The target is a class I SAM-dependent methyltransferase from Campylobacter, possibly just one domain of the protein. The site is a largely hydrophobic surface assembled from helices, strands and loops, and the binder is a nanobody of 112 residues.

Target sequence: MRRNGGGRLILLNNKNKSLKDIIGGTKVDAILSWGVLHLFTPNIVVNLLSEFKNHLNKNGKILVNFRTQNDSLKNDAINLEPNVYKVTKESHKDLLYTFYTLDMIKDLFEKADLKISSIDKETFSQNNGDIQNEFYITEAVHNS

Starting nanobody: EVQLVESGGGLVQAGGSLRLSCVASGIDLDYLIMAWYRQPPGNERDWVATIFLTATSYADSVKGRFTVSRDNAKNTLYLQMNSLEPEDTATYYCWDFFNDIWGQGTLVTVSS

This is the structural model for those sequences.
């Protein structure tokens, strides 16, 4: 009963301000966001990536994942907008999910002015194969 | 030990406004994904809004009327509800996505 798809983030520690204000000009060497970005629409994700970039040291890395179009949660989801779905499986509590193609991911990082250094794909099964999780794992750096 | 406590619910006329609060203890809200859900009488819980850092997302039924926000100094999540309709009648819950922790809820009744 643990972890309903479980999100994870390296915490950016400051209070009640924008990400830039939270860090106060202090930058970090790595930002990891796992199981999170698919909960937001692509336009919102561009804004989040831009905020991550503004707090990233020159040689720092952003490590994120995105659910692909082949992720099985999409099979039982209701389409609301292009690529944005309401997942209706009981364990996912009607959250909005965006499922990504490679072209969508490249567009996000281009709009955020970040350079993708790698994209890998990871697939794993749950519940005797009834659930097929599939993610793009994306590493990005400053666009030098 | 982690607790979320909602407050601010009550009876309000259609077209009115309410602000709900969710006070967290035992955990800092700073970098969590937090959400508001609501459960209309006799129905399942419905997603209302999500907040993560500066990013917000809303269900179509509340978009433009409801605003989720956070005061990290007070460790409190807010839901500002404007232009309330009878269909907004529900028990409202805050939810900590990472830890899967729910508050006990606060009842909002919107009369016509």
């Amino acid at each position: 009963m643990r972890r309903n798809g479980g999100g994870r983030l390296i915490l950016l520690n400051n209070k009640n301000k924008s990400l830039k204000d939270i860090i106060g000009g202090t930058k970090v060497d790595a930002i990891l966001s796992w199981g999170v970005l698919h909960l937001f629409t692509p336009n919102i994700v561009v804004n989040l990536l831009s905020e991550f970039k503004n707090h990233l040291n020159k040689n720092g890395k952003i490590l994120v994942n995105f659910r692909t179009q082949n992720d099985s949660l999409k099979n039982d989801a209701i389409n609301l907008e292009p690529n944005v779905y309401k997942v209706t499986k009981e364990s996912h509590k009607d959250l909005l999910y965006t499922f990504y193609t490679l072209d969508m991911i490249k567009d996000l990082f281009e709009k955020a002015d970040l350079k993708i250094s790698s994209i890998d794909k990871e697939t794993f099964s749950q519940n005797n194969g009834d659930i097929q999780n599939e993610f793009y794992i994306t590493e990005a750096v400053h666009n030098s | 030990e982690v607790q979320l406590v909602e407050s601010g619910g009550g009876l309000v006329q259609a077209g009115g406004s309410l602000r709900l609060s969710c006070v967290a203890s035992g955990i800092d809200l700073d970098y969590l994904i937090m959400a508001w859900y609501r459960q209309p009488p006799g129905n399942e819980r419905d997603w209302v809004a999500t907040i993560f850092l500066t990013a917000t997302s809303y269900a179509d039924s509340v978009k433009g009327r409801f605003t989720v926000s956070r005061d990290n100094a007070k460790n409190t999540l807010y839901l500002q509800m404007n232009s309330l309709e009878p269909e907004d009648t529900a028990t409202y819950y805050c939810w900590d996505f990472f830890n899967d922790i729910w508050g006990q809820g606060t009842l909002v009744t919107v009369s016509s």

All structures and binding effects described here are computed, and none is measured. Numbering runs sequentially along each chain rather than by an antibody scheme.

In the starting model, the binder's CDR2 lies against target V36, F40 and L48. CDR1 reaches target L11 and V36, CDR3 meets L39, L95 and the glycine-rich N-terminal segment, and framework Y37 and W47 rest on the strand around target L95. Each variant is built on the best design so far, the template, and compared with it.

## Variant 1: Y31I, T50F and L53R

In the template, CDR1 residue Y31 touches target L11, while CDR2 residues T50 and L53 touch target F40 and L48, respectively. Together, Y31I, T50F and L53R are strongly disfavored by the calculation. The variant cannot be placed reliably. Crowding at target F40 or a charge beside L48 could be responsible, but the mutations cannot be separated.

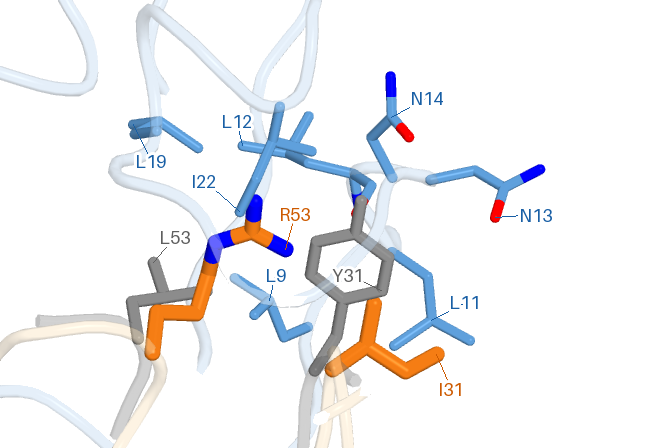
L53R and Y31I are overlaid on the template's pose near target L9, L11 and L19, with old side chains gray, new ones orange and target residues blue. Only one of the repeated predictions is pictured each time, with dashes for its possible hydrogen bonds; the text goes by what most predictions agree on, which may be fewer bonds.

## Variant 2: D100Q

D100Q neutralizes a CDR3 aspartate that only grazes target N4. The mutation is expected to hurt. No dependable binding mode emerges, and so slight an original contact does not explain why.

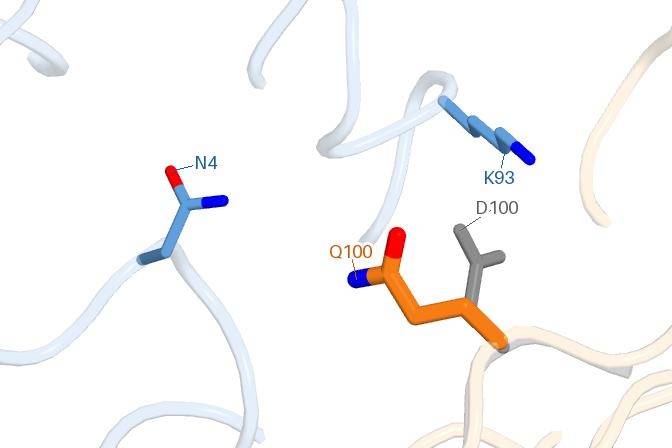
D100Q is shown with target N4 and K93.

## Variant 3: S57K

S57K puts a long, positively charged side chain where a CDR2 serine lies against target F40. Binding is predicted to diminish sharply. The model settles on no convincing arrangement, perhaps because lysine is hard to accommodate beside this hydrophobic patch.

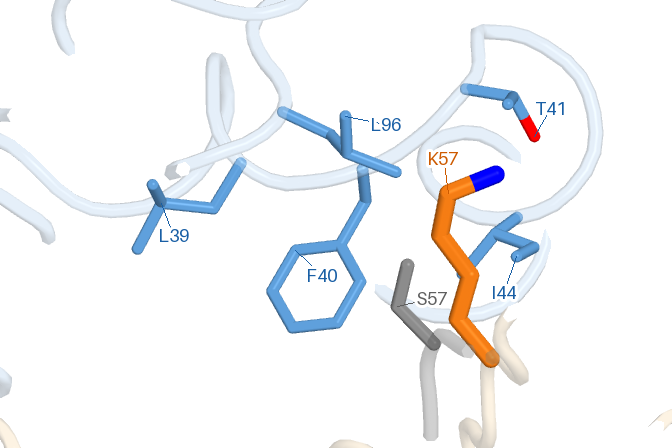
S57K is shown with target L39, F40, T41 and I44.

## Variant 4: F98Y

F98Y adds a hydroxyl to a CDR3 residue that contacts target G7, R8 and V36 and makes a backbone hydrogen bond to R3. This is predicted to boost binding greatly, and the variant becomes the template.

Y98 lies against target R3 and R8. In CDR1, Y31 now packs against target L9, and main-chain hydrogen bonds join binder Y31 to target L9 and binder I33 to target G7. The hydroxyl has no evident partner, so the gain may come indirectly, from a different seating of the target's N-terminal segment.

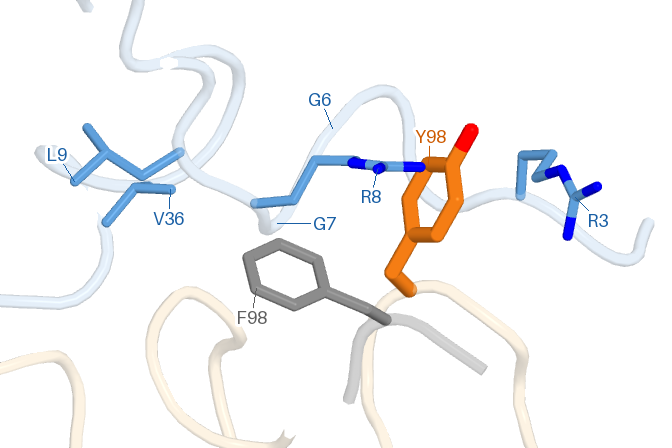
F98Y is shown with target R3, G7, R8 and V36.

## Variant 5: A55Q

The methyl group of CDR2 residue A55 sits against target F40 and L48, and A55Q replaces it with a longer, polar side chain. The calculation strongly disfavors this. Q55 touches target I44, N47 and L48 and hydrogen-bonds to N47, but it leaves F40, and CDR1 loses its main-chain bonds to the target. Glutamine probably cannot fit where alanine does.

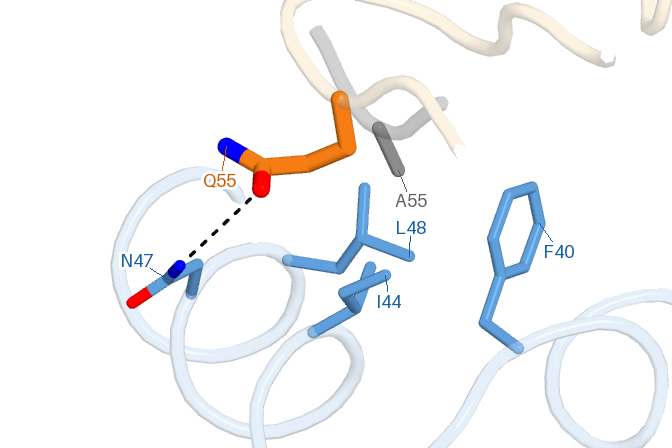
A55Q is shown with target F40, I44, N47 and L48.

## Variant 6: Y98M

Y98M exchanges the ring lying on target R3 and R8 for a flexible thioether. It is expected to hurt, so tyrosine stays. M98 contacts target G7 instead, and although binder F97 picks up target G5, the CDR1 main-chain bonds disappear. In this template, methionine may support the N-terminal segment less well.

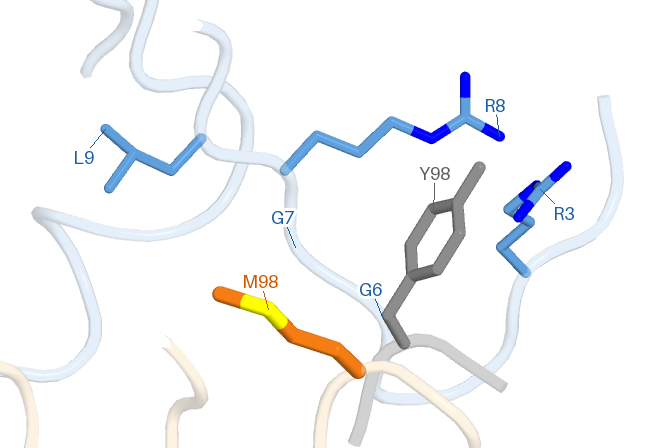
Y98M is shown with target R3, G7 and R8.

## Variant 7: N99S

N99S shortens a CDR3 side chain that hydrogen-bonds to target R3. The mutation is predicted to diminish binding. S99 finds no lasting partner, and the CDR1 main-chain bonds are again lost. Serine is plausibly too short to reach target R3, though the cost may lie in the wider rearrangement.

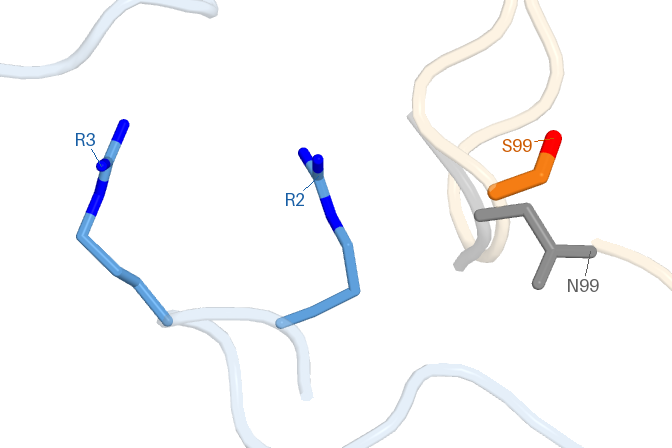
N99S is shown with target R2 and R3.

## Variant 8: Y31Q

Y31Q removes a CDR1 ring that touches target L9, L11, L19 and I23, at a position whose backbone bonds to that of L9. Predicted binding is essentially unchanged, and the template is kept.

Q31 retains the packing and main-chain bond with target L9 and adds a hydrogen bond to its backbone, which may offset the lost hydrophobic contacts. Binder Y98 and N99 let go of target R3, suggesting that contact with this arginine is not essential.

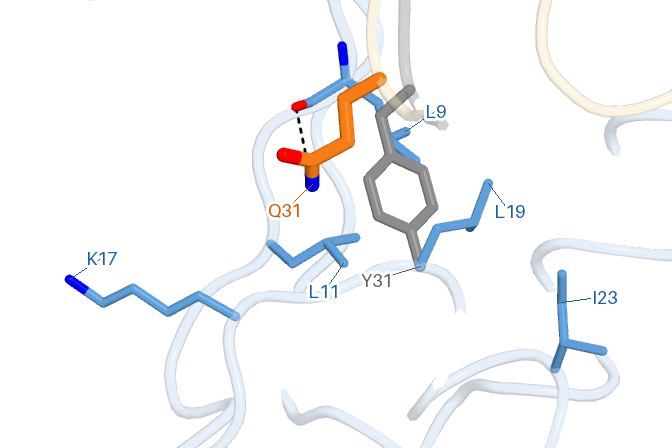
Y31Q is shown with target L9, L11, L19 and I23.

## Variant 9: Y31T, F52Y and Y98F

Y31T trims the same CDR1 ring, F52Y adds a hydroxyl to the CDR2 ring among target L9, V36, F40 and L48, and Y98F reverts the residue on target R3 and R8. The calculation neither favors nor disfavors the combination, which is not carried forward.

T31 holds on to target L9 and L19. Y52 keeps the old packing, adds target R8 and hydrogen-bonds to S33, while F98 retains only R8. Since F98Y was strongly favored alone, the other mutations may be compensating for its reversal.

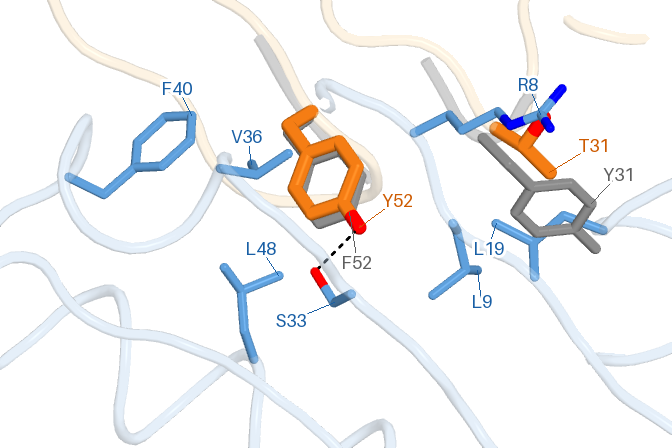
F52Y and Y31T are shown with target L9, L19, S33, V36, F40 and L48.

## Variant 10: I51N

I51N makes a hydrophobic CDR2 residue polar at a position that just brushes target F40. It is expected to help, and it joins Y98 in the template.

N51 is equally peripheral. Binder D30 gains contact with target L19, while binder S57 eases off target F40 and the CDR1 main-chain bonds vanish, so a better design evidently does not require them. The contacts do not explain the gain, though a shift in loop conformation is possible.

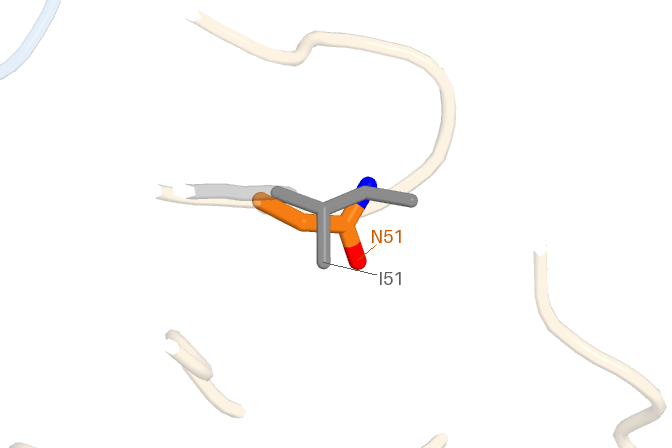
I51N is shown with no target residue close enough to draw.

## Variant 11: A55M

A55M places a long hydrophobic side chain where alanine meets target F40 and L48. It is predicted to diminish binding severely. Like glutamine, methionine leaves target F40 and lies along I44, N47 and L48. Binder D30 also loses target L19, and binder L53 loses L48. With polar and nonpolar replacements faring alike, size is the likely problem.

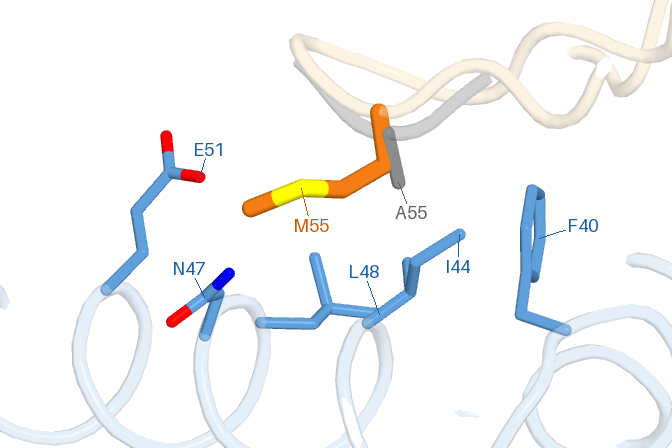
A55M is shown with target F40, I44, N47 and L48.

## Variant 12: F52N

F52N swaps the binder's ring among target L9, V36, F40 and L48 for a small amide. This is expected to hurt badly. No trustworthy complex is obtained, presumably because asparagine leaves the hydrophobic center of the site unfilled.

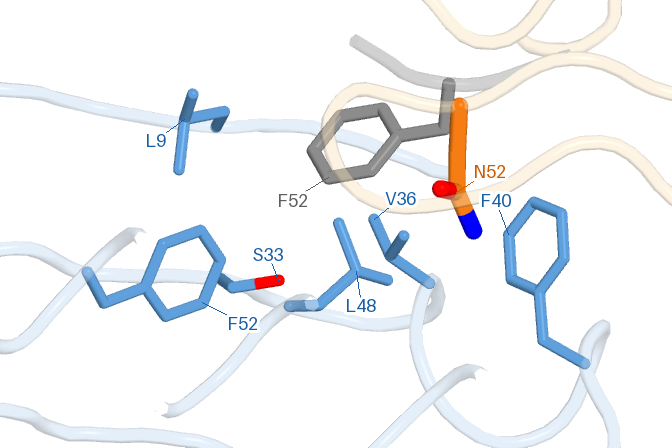
F52N is overlaid on the template's pose among target L9, S33, V36, F40 and L48.

## Variant 13: S57D

S57D introduces a carboxylate where serine now only skims target L39, F40 and I44. The variant is disfavored by the calculation. D57 contacts target F40, T41 and I44 and hydrogen-bonds to the side chain and backbone of T41. However, binder A55 loses target F40, and binder D60 approaches the like-charged target E81. As with lysine, stripping water from a charge here may cost more than new contacts return.

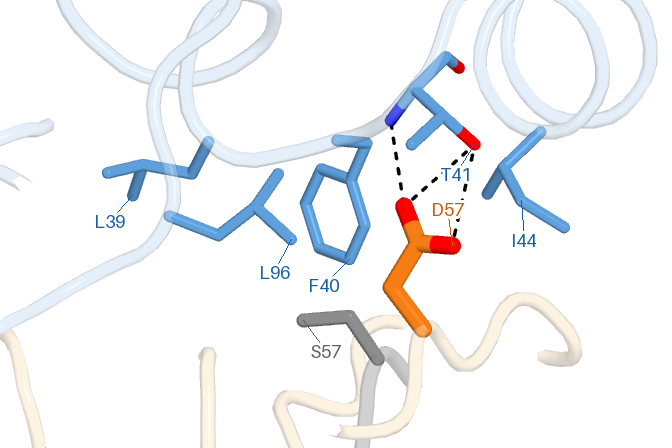
S57D is shown with target F40, T41 and I44.

## Variant 14: L53Y

L53Y enlarges a CDR2 residue resting on target L9 and L48. It is expected to make little difference, and leucine stays. Y53 reaches target L19, E51 and F52 and hydrogen-bonds to H55, while binder S57 regains target F40. This looks like an even trade at a position with room to spare.

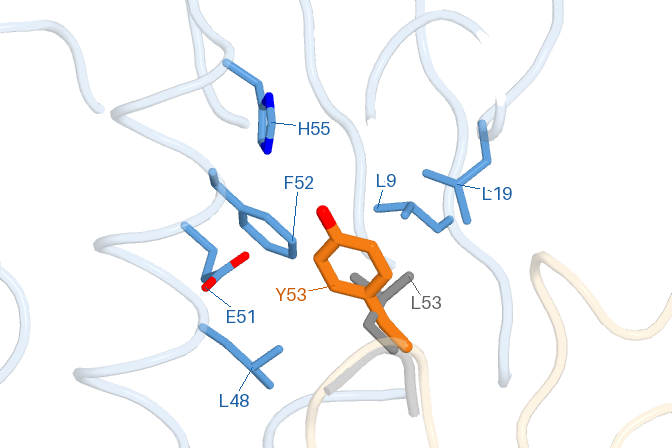
L53Y is shown with target L19, L48, E51, F52 and H55.

## Variant 15: Y31T, I33V and F52Y

Y31T shrinks the residue on target L9 and L19, I33V shortens its CDR1 neighbor on G7, V36 and L39, and F52Y modifies the ring on L9, V36, F40 and L48. The set is predicted to boost binding and becomes the template.

T31 keeps target L19, V33 keeps V36 and L39, and Y52 keeps V36, F40 and L48 while again hydrogen-bonding to S33. Binder L53 gains the target's F52. A hydroxyl that finds a partner beside a hydrophobic patch is an attractive explanation, but no variant isolates it.

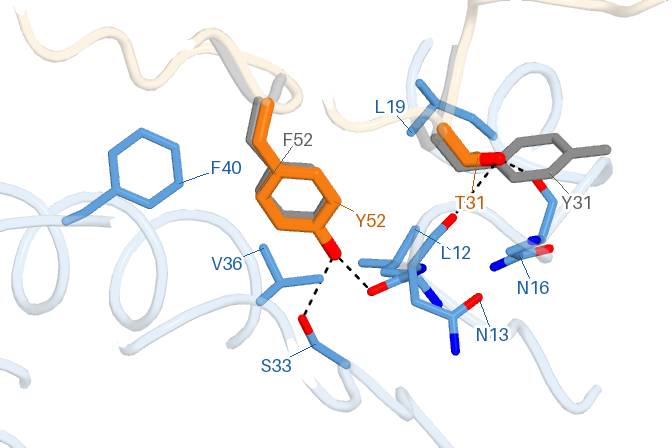
F52Y and Y31T are shown with target L19, S33, V36 and F40.

## Variant 16: Y98T

Y98T removes a ring that now lies against target N14 and hydrogen-bonds to the backbone of G35. The calculation is indifferent, so tyrosine is retained. T98 contacts target G7 and R8 and bonds to the backbone of G7. One set of loop contacts seems to replace another, suggesting that the value of tyrosine depends on the template.

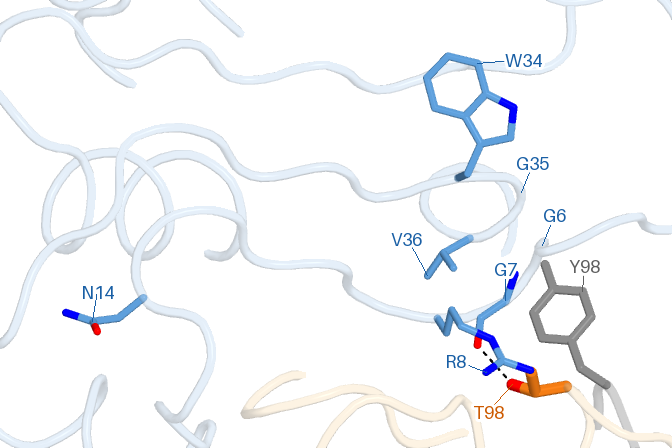
Y98T is shown with target G7, R8, N14 and G35.

## Variant 17: T31Q

T31Q lengthens the CDR1 residue touching target L19. Predicted binding stays about level, and the template stands. Q31 keeps target L19 and restores packing and a main-chain bond with L9, while binder F97 engages target N4. These additions may bring little because ordering a flexible segment has its own cost.

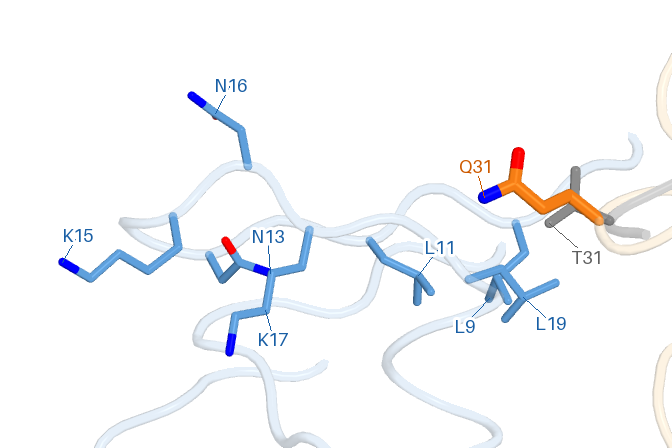
T31Q is shown with target L9, L11 and L19.

## Variant 18: D30L

D30L replaces a CDR1 carboxylate beside target L19 with a hydrophobic side chain. It is expected neither to help nor to hurt, and is not adopted. L30 touches target L19 and I23, but this edge may be too exposed for the added packing to matter.

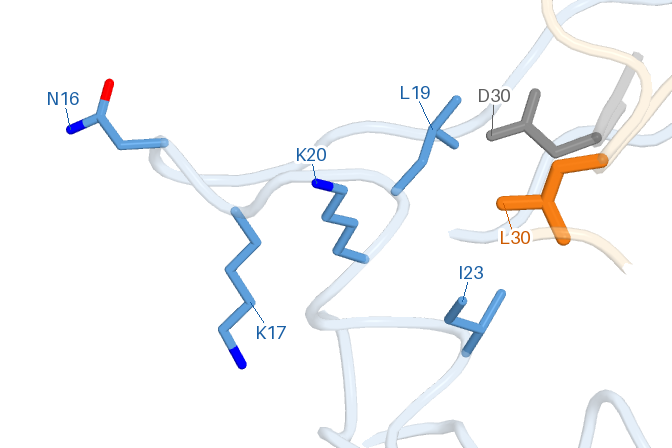
D30L is shown with target L19, K20 and I23.

## The final design

The best design is variant 15, which carries Y31T, I33V, I51N, F52Y and F98Y. The calculation strongly favors it over the starting nanobody, and its interface is predicted with confidence.

Final nanobody: EVQLVESGGGLVQAGGSLRLSCVASGIDLDTLVMAWYRQPPGNERDWVATNYLTATSYADSVKGRFTVSRDNAKNTLYLQMNSLEPEDTATYYCWDFYNDIWGQGTLVTVSS

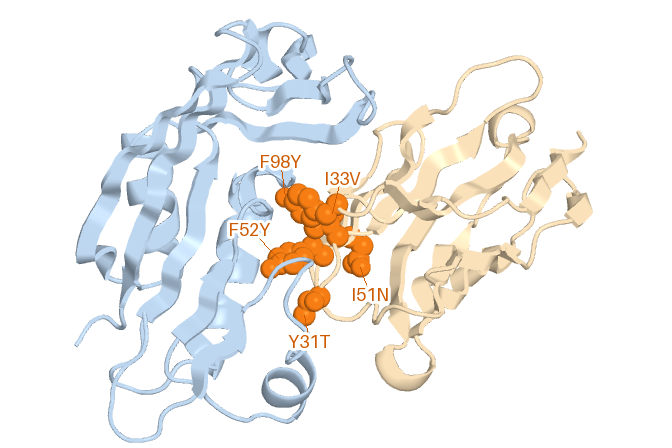
The final complex is shown with the target pale blue, the binder pale orange and the side chains that differ from the start as orange spheres.

## What this target wants

The predictions favor a close fit of CDR2 to target V36, F40 and L48. That means an aromatic ring at binder position 52, where tyrosine can also reach target S33, with a small alanine at 55 and a small, uncharged serine at 57. Position 53 accepts leucine or tyrosine, and asparagine is favored over isoleucine at 51 for reasons the contacts leave unclear.

Around this center, binder V33 and F97 cover target L39, binder T50 meets target F40, and binder W47, W95 and F97 gather on target L95, although none of these positions is mutated alone. Tyrosine at 98 brings the large early predicted gain, yet threonine matches it in the final template. Binder positions 30 and 31 tolerate quite different side chains.

The predictions argue against bulk at binder position 55, charge at 57 and a small polar residue at 52, and against N99S and D100Q in CDR3. Extra hydrogen bonds are a poor guide on their own, especially when they come at the expense of binder A55's fit against target F40.